Side-chain edits in a minibinder against a bacterial lipocalin

The site on this apolipoprotein D and lipocalin family protein from Pontibaca methylaminivorans posed a problem of mixed chemistry. A binder had to accommodate an aromatic patch on a helix, loops offering backbone and hydroxyl groups, and charged arginines, all on one surface. All structures and binding effects described here were computed, and none was measured.

Target sequence: MRRLLLLALVALAGCSAPFASRGYRDTGAPIGATSRFDAARFAGTYRVVAEFAPDNTRALRRTLRFEQGDGGLVMRDGLRTVPLAVVGPGRLRPAGAGTEQDIWVLWGDADDRTAVLGTPSGAFGMIIERGNGAADRMQAAREILEWYGYDLAHLVWLE

Starting binder sequence: SPPPTAEELKEAIKEEIEQIKNLLELRERAKKAKGKKARRYEAFEDPDQIDNNIEYLPELIIEYIKAQ

Predicted structure:
Amino acid sequence: MRRLLLLALVALAGCSAPFASRGYRDTGAPIGATSRFDAARFAGTYRVVAEFAPDNTRALRRTLRFEQGDGGLVMRDGLRTVPLAVVGPGRLRPAGAGTEQDIWVLWGDADDRTAVLGTPSGAFGMIIERGNGAADRMQAAREILEWYGYDLAHLVWLE
Amino acid sequence: SPPPTAEELKEAIKEEIEQIKNLLELRERAKKAKGKKARRYEAFEDPDQIDNNIEYLPELIIEYIKAQ
Repeated sequence: MRRLLLLALVALAGCSAPFASRGYRDTGAPIGATSRFDAARFAGTYRVVAEFAPDNTRALRRTLRFEQGDGGLVMRDGLRTVPLAVVGPGRLRPAGAGTEQDIWVLWGDADDRTAVLGTPSGAFGMIIERGNGAADRMQAAREILEWYGYDLAHLVWLE
Repeated sequence: SPPPTAEELKEAIKEEIEQIKNLLELRERAKKAKGKKARRYEAFEDPDQIDNNIEYLPELIIEYIKAQ
């Protein structure tokens, strides 16, 4: 169930495109997660303000909630509950079979209001926010995604 | 949840080594960056990113030895 929910999250982001054949980043580019990650500080409720999606995809408003759990975090996305293990600095692995993508925290601002999430395959990427979405932080988040090889032409802003 | 197996720790060690290589490459790219991108990346730079990943590797190795 939970593995299918994680696939559904990624599939919802790319439901009109082949998942494995068209990631949103150049996989030959290097990518790194922030070492400033702290599960207790990261925990909270965020709005998804932008995410990579196929052309003409209707962007859906949603929130992600991260709660501390035993040995890591638990992510809630609507009715889905996904345990996440911390497998390295800023690198989160969903519990279950290996069909699910790791979630890397690529960047977060100093006050843990804005975060950039992605994965080495480029299968997803998003900007999440629990503050006012200040323009400077949004521009920084875009530049971090581009720095890590994401093609911003596929970044869709959510209301 | 159960502690990681020796096989899982072995894979985590390989992943951490690859991450350190990626971070070194990113640092070299940052040295070559010009203009506005160079200033923006320096403002977001995590100065401990490489060192923290290097320090994480012995912790994984110790856990791997314990799991065998």

The 68-residue binder began with three helices. Helix 1 ran from target Arg91 and Arg93 past Pro30 to Trp147, helix 2 met the target helix around Ile144, and helix 3 and its preceding loop lay near target Ser35 and Pro89. Each mutant was made from, and compared with, the best design so far, called the reference.

The mutant Q19M/N22F/Y56K was predicted to be strongly destabilizing for binding. In the reference, binder Gln19 and Asn22 in helix 1 rested against target Arg91/Trp104 and Pro30, respectively, while Tyr56 in helix 3 covered target Gly88 and Pro89. The edits removed two polar amides and exchanged a ring for a charge. No reliable complex emerged, and the three effects could not be separated.

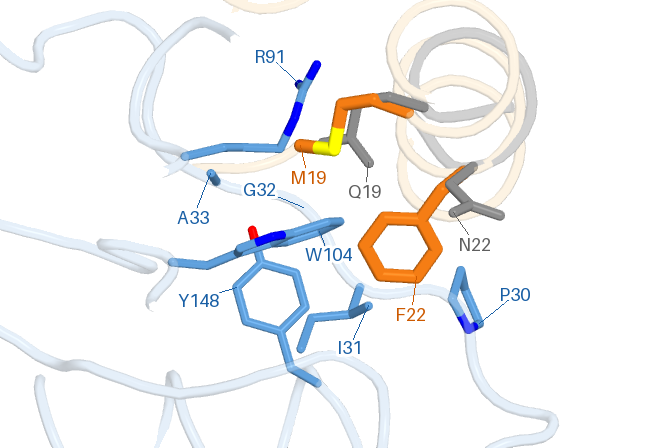
Q19M and N22F laid onto the reference pose near target Pro30, Arg91 and Trp104, with old side chains gray, new ones orange and target residues blue. The close-ups each come from a single predicted structure, whose polar contacts are dashed; the discussion ignores those that don't recur across predictions.

The binder carrying D46E far outperformed the reference in predicted binding. Asp46, in the binder loop before helix 3, had hydrogen-bonded to the side chain and backbone of target Ser35 and touched Arg36. Glu46 kept these contacts and added a hydrogen bond to target Thr34 and a salt bridge with Arg36. The extra methylene probably let the carboxylate reach more of this polar loop. This mutant became the reference.

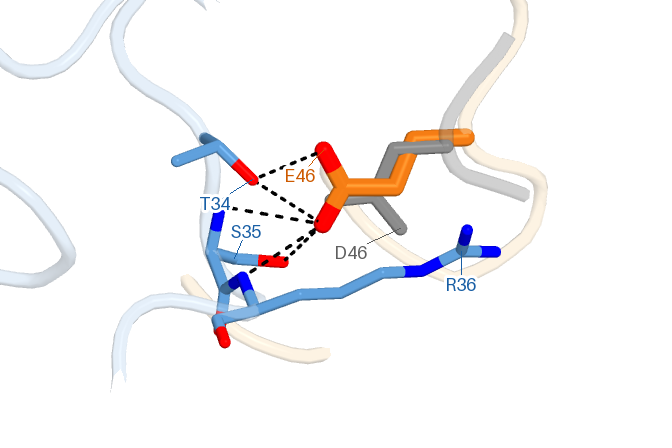
D46E beside target Thr34, Ser35 and Arg36.

L26D/E46Q/N53S was predicted to weaken binding greatly, and gave no dependable pose. Binder Leu26 in helix 1 had sat among target Pro30, Ile31, Trp147 and Tyr148, a largely nonpolar setting ill suited to aspartate. Glutamine at binder position 46 lacked the charge for the salt bridge with target Arg36, while Asn53 in helix 3 had made only marginal contact. The first two edits were plausible causes, though neither was isolated.

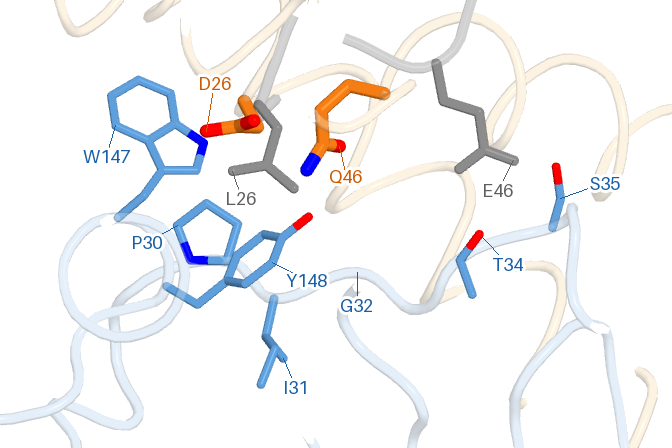
E46Q and L26D laid onto the reference pose, with target Pro30, Ile31, Thr34, Ser35, Trp147 and Tyr148.

The N22Q mutant was computed to be highly unfavorable for binding. Binder Asn22 had leaned on target Pro30, and with glutamine the binder could not be placed reliably. The edit kept the amide and added only a methylene, so the contacts offered little explanation.

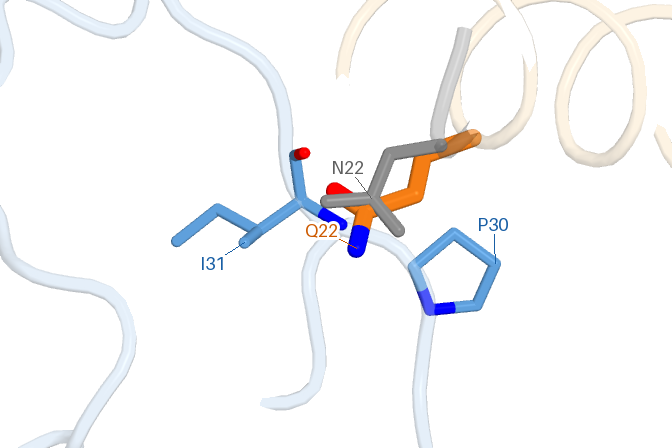
N22Q near target Pro30 and Ile31.

With P47A, the binder fell far short of the reference in modelled binding and had no convincing pose. Binder Pro47 had only grazed target Arg36, too little to account for the result. Because proline restricts the backbone, it may have held the loop in a shape that presented the neighboring Glu46.

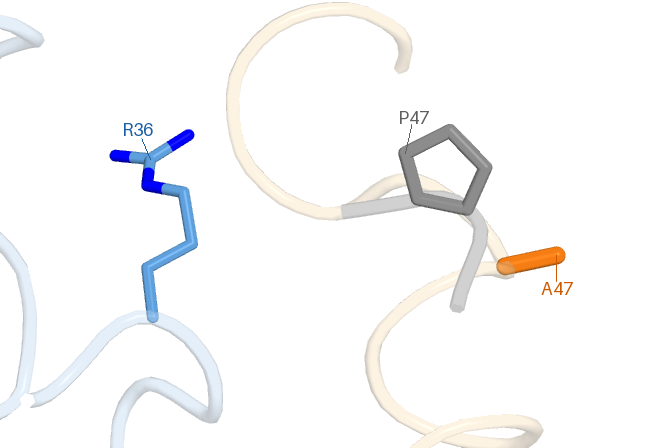
P47A near target Arg36.

E25Q was predicted to leave binding essentially unchanged, and was not carried forward. Both Glu25 and Gln25, in binder helix 1, lay against target Pro30. That contact apparently needed no negative charge, consistent with the similar shapes of the two side chains.

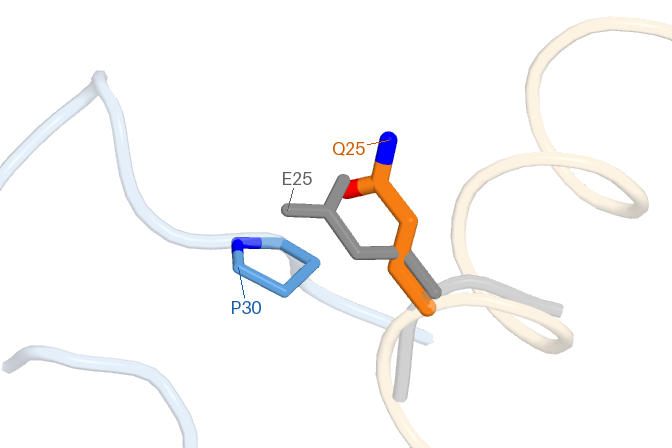
E25Q against target Pro30.

For the L26V mutant, the prediction was a severe destabilization of binding. Binder Leu26 had spanned target Pro30 and Ile31 on one side and Trp147 and Tyr148 on the other, whereas valine yielded no reliable complex. Valine is also hydrophobic, but it is shorter and less favorable in helices. Nonpolar character alone therefore seemed insufficient here.

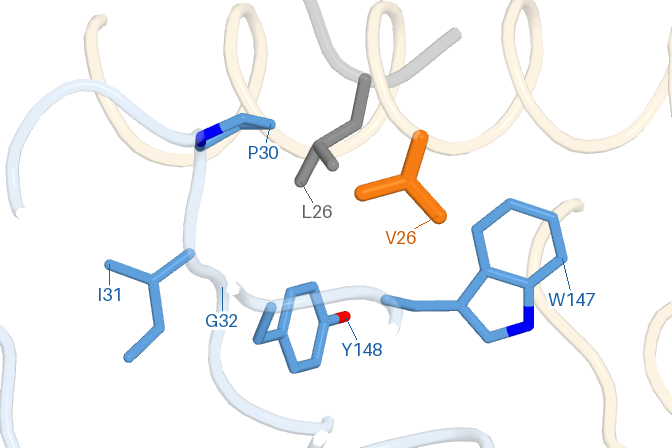
L26V among target Pro30, Ile31, Trp147 and Tyr148.

The binder bearing N22E was expected to bind far less well than the reference. The contact of binder Asn22 with target Pro30 gave way to an uncertain pose. A carboxylate cannot donate hydrogen bonds to nearby backbone carbonyls, but neutral glutamine had also fared poorly, so charge alone did not explain the result.

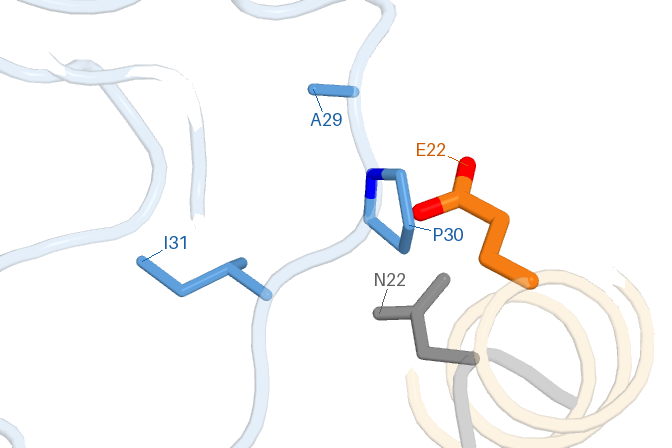
N22E near target Ala29, Pro30 and Ile31.

Y56A was predicted to weaken binding sharply. The ring of binder Tyr56 had covered target Gly88 and Pro89, while alanine scarcely reached Pro89. A new hydrogen bond from binder Asn53 to target Arg91 did not compensate. Glycine and proline offer a compact surface suited to an aromatic ring, and uncovering it was the likely cost.

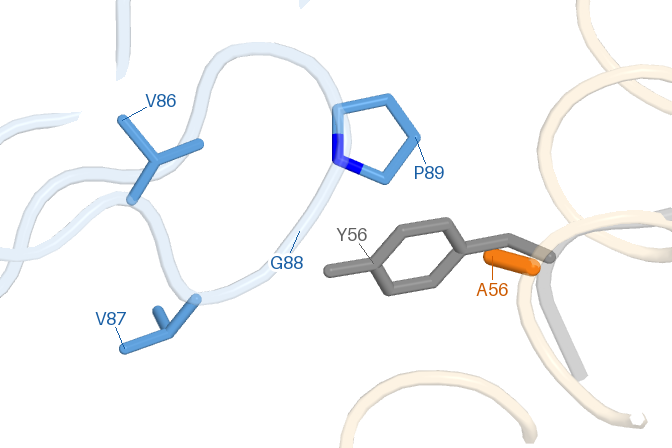
Y56A beside target Val86, Val87, Gly88 and Pro89.

The D48W mutant was modelled as strongly destabilizing for binding. Asp48 in binder helix 3 had merely brushed target Ser35, whereas Trp48 contacted target Trp147 and Tyr148 and hydrogen-bonded to the latter. Binder Gln19 and Leu23 also gained contacts around target Gly32. However, binder Leu26 lost target Trp147, Gln19 lost target Trp104, and Glu46 lost its bond to the target Ser35 backbone. The bulky indole appeared to shift the binder, gaining new contacts at the expense of established ones.

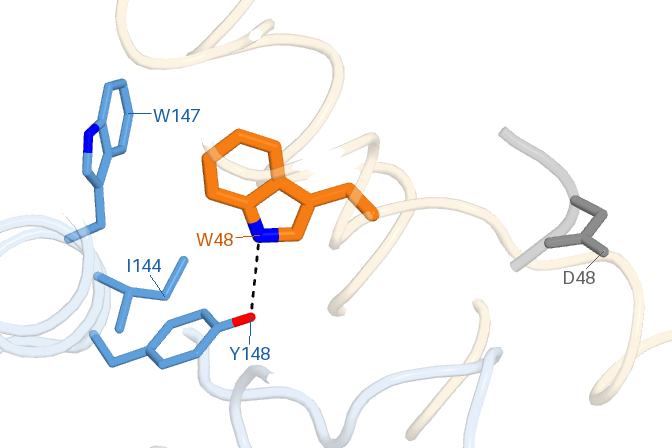
D48W, with the old binder laid onto the new pose, near target Ile144, Trp147 and Tyr148.

Carrying N53L, the binder greatly underperformed the reference in predicted binding and could not be docked with confidence. Binder Asn53 had sat at the fringe of target Ser35, Pro89 and Arg91. Leucine may have suited these partly polar surroundings poorly, but such faint contacts did not establish a cause.

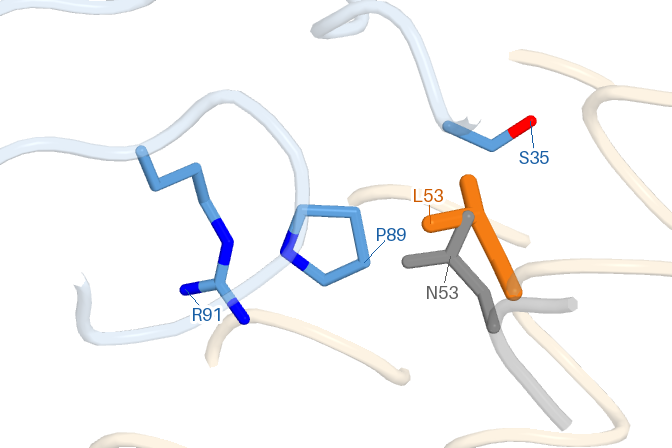
N53L near target Ser35, Pro89 and Arg91.

E25D/F44Y/Y56E was predicted to weaken binding severely, leaving no trustworthy pose. Aspartate shortened the binder side chain facing target Pro30. Tyrosine added a hydroxyl where Phe44, in binder helix 2, had nestled against target Ala140, Glu143 and Ile144. Glutamate removed the ring over target Gly88 and Pro89, recalling Y56A, although any of the three edits could have contributed.

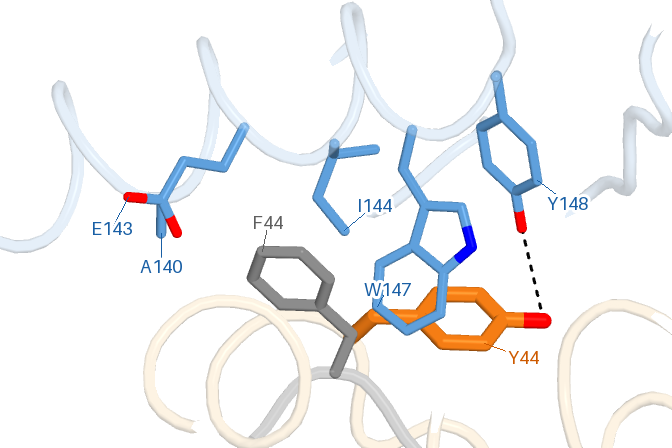
F44Y beside target Ala140, Glu143 and Ile144.

The mutant R40G/E46K/Y56F was computed to be very unfavorable for binding, and its placement was unresolved. Arg40 in binder helix 2 had formed salt bridges with target Glu143 and Glu146, which glycine could not do. Lysine at binder position 46 would put a positive charge beside target Arg36. These changes seemed likelier causes than removing the hydroxyl of binder Tyr56, but were not tested separately.

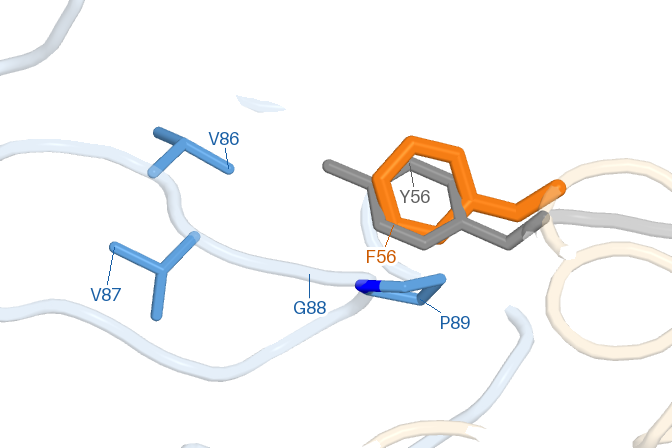
Y56F near target Val86, Val87, Gly88 and Pro89.

The binder with E16Q/N22Q/R29M outperformed the reference in modelled binding. Along binder helix 1, Gln16 replaced a salt bridge to target Arg91 with a hydrogen bond, and Gln22 traded contact with target Pro30 for a hydrogen bond to the Ile31 backbone. Met29 kept the contact Arg29 had made with target Pro30 and also reached Trp147, a pairing suited to its flexible, nonpolar chain. N22Q alone had been strongly unfavorable, so its effect appeared to depend on the accompanying edits. No single edit could be credited, and all three passed into the new reference.

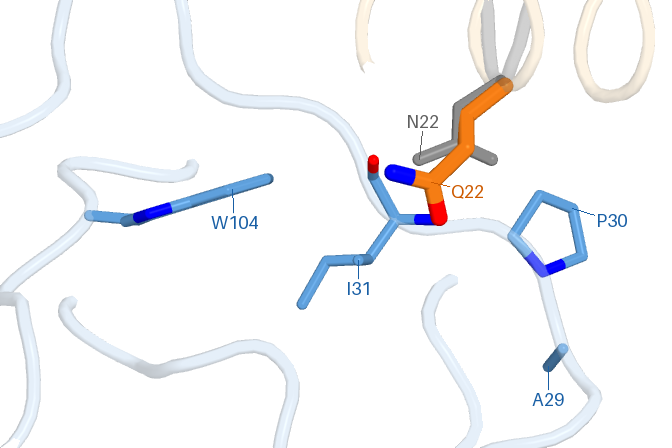
N22Q near target Ala29, Pro30, Ile31 and Trp104.

F44L/Q49E/Y56F was predicted to weaken binding. Binder Leu44 retained target Ile144 but lost the contacts Phe44 had made with Ala140 and Glu143. In binder helix 3, Glu49 exchanged a hydrogen bond to the target Ala33 backbone for bonds to Ser35, while binder Glu46 lost its bond to that serine's side chain. Binder Phe56 still covered target Gly88 and Pro89. Reduced packing at position 44 and competition between the two carboxylates were both possible explanations.

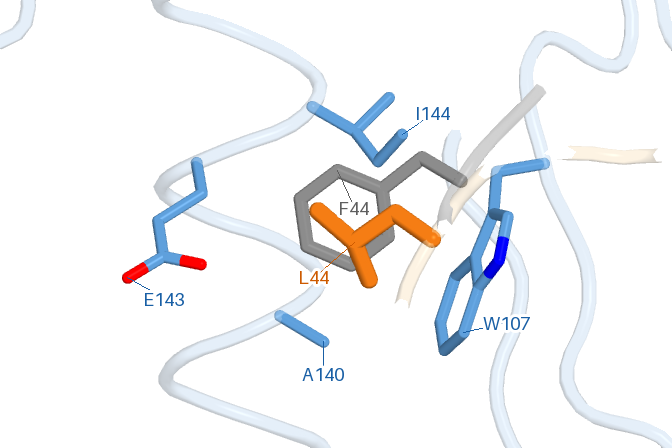
F44L near target Trp107, Ala140, Glu143 and Ile144.

The E15W/Q22L/Y41F mutant was predicted to destabilize binding greatly and produced no credible complex. Tryptophan could not keep the salt bridge from Glu15, in binder helix 1, to target Arg93, nor could leucine keep the hydrogen bond from binder Gln22 to the target Ile31 backbone. Tyr41 in binder helix 2, which had rested on target Trp147, lost only its hydroxyl. Their individual costs remained unknown.

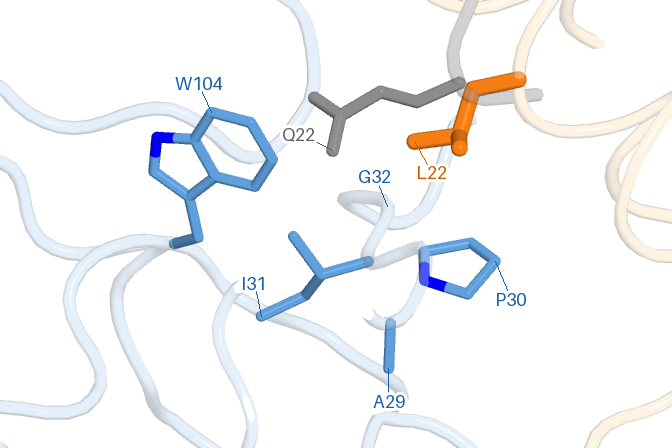
Q22L near target Pro30, Ile31, Gly32 and Trp104.

The binder carrying E15K fell far below the reference in predicted binding, with no reliable pose. Binder Glu15 had paired with target Arg93. Lysine removed that salt bridge and would bring a positive charge toward target Arg93 and Arg91, making repulsion a likely contributor.

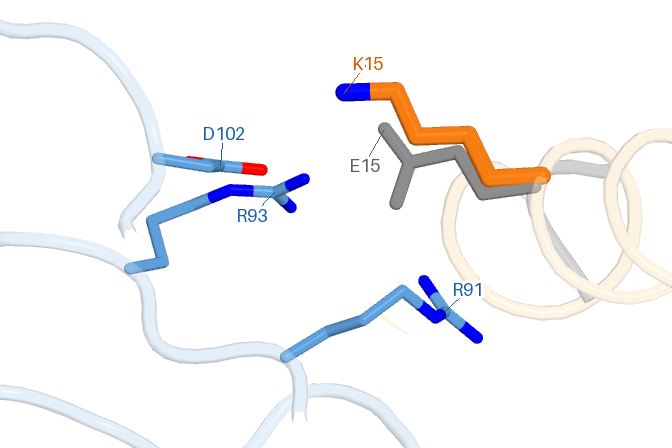
E15K laid onto the reference pose near target Arg91, Arg93 and Asp102.

The best design overall carried E16Q/N22Q/R29M/D46E. It was predicted to bind far better than the starting binder, and its interface was modelled with confidence.

Final binder sequence: SPPPTAEELKEAIKEQIEQIKQLLELREMAKKAKGKKARRYEAFEEPDQIDNNIEYLPELIIEYIKAQ

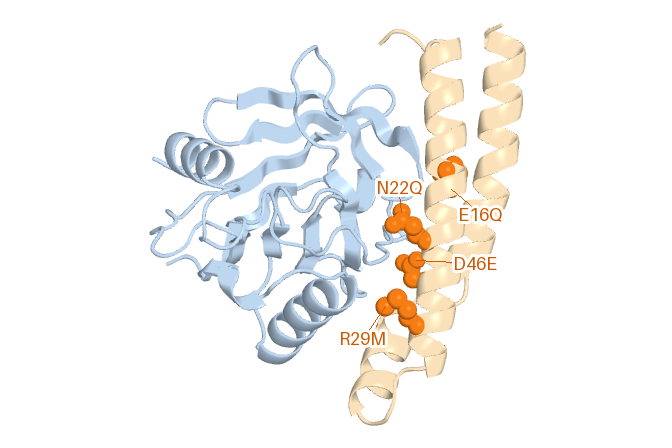
The final complex, with the target pale blue, the binder pale orange and side chains that differ from the start shown as orange spheres.

For this target, the predictions favored acidic side chains at two binder positions: glutamate at 46, long enough to engage target Thr34, Ser35 and Arg36, and glutamate at 15, opposite target Arg93. They favored leucine at binder position 26, between target Pro30 and Trp147, and an aromatic ring at 56 over target Gly88 and Pro89. Binder Gln16, Gln22 and Met29 were supported only as a set. Binder Arg40 and Phe44 anchored the target helix at Glu143 and Ile144, though neither was tested alone, and position 25 tolerated either glutamate or glutamine.

The predictions argued against placing lysine opposite the target's arginines, shrinking binder residues 26 or 56, and changing Asn22 alone to glutamine or glutamate. They also disfavored alanine in place of binder Pro47, tryptophan at 48 and leucine at 53, even though the original residues there made little direct contact with the target.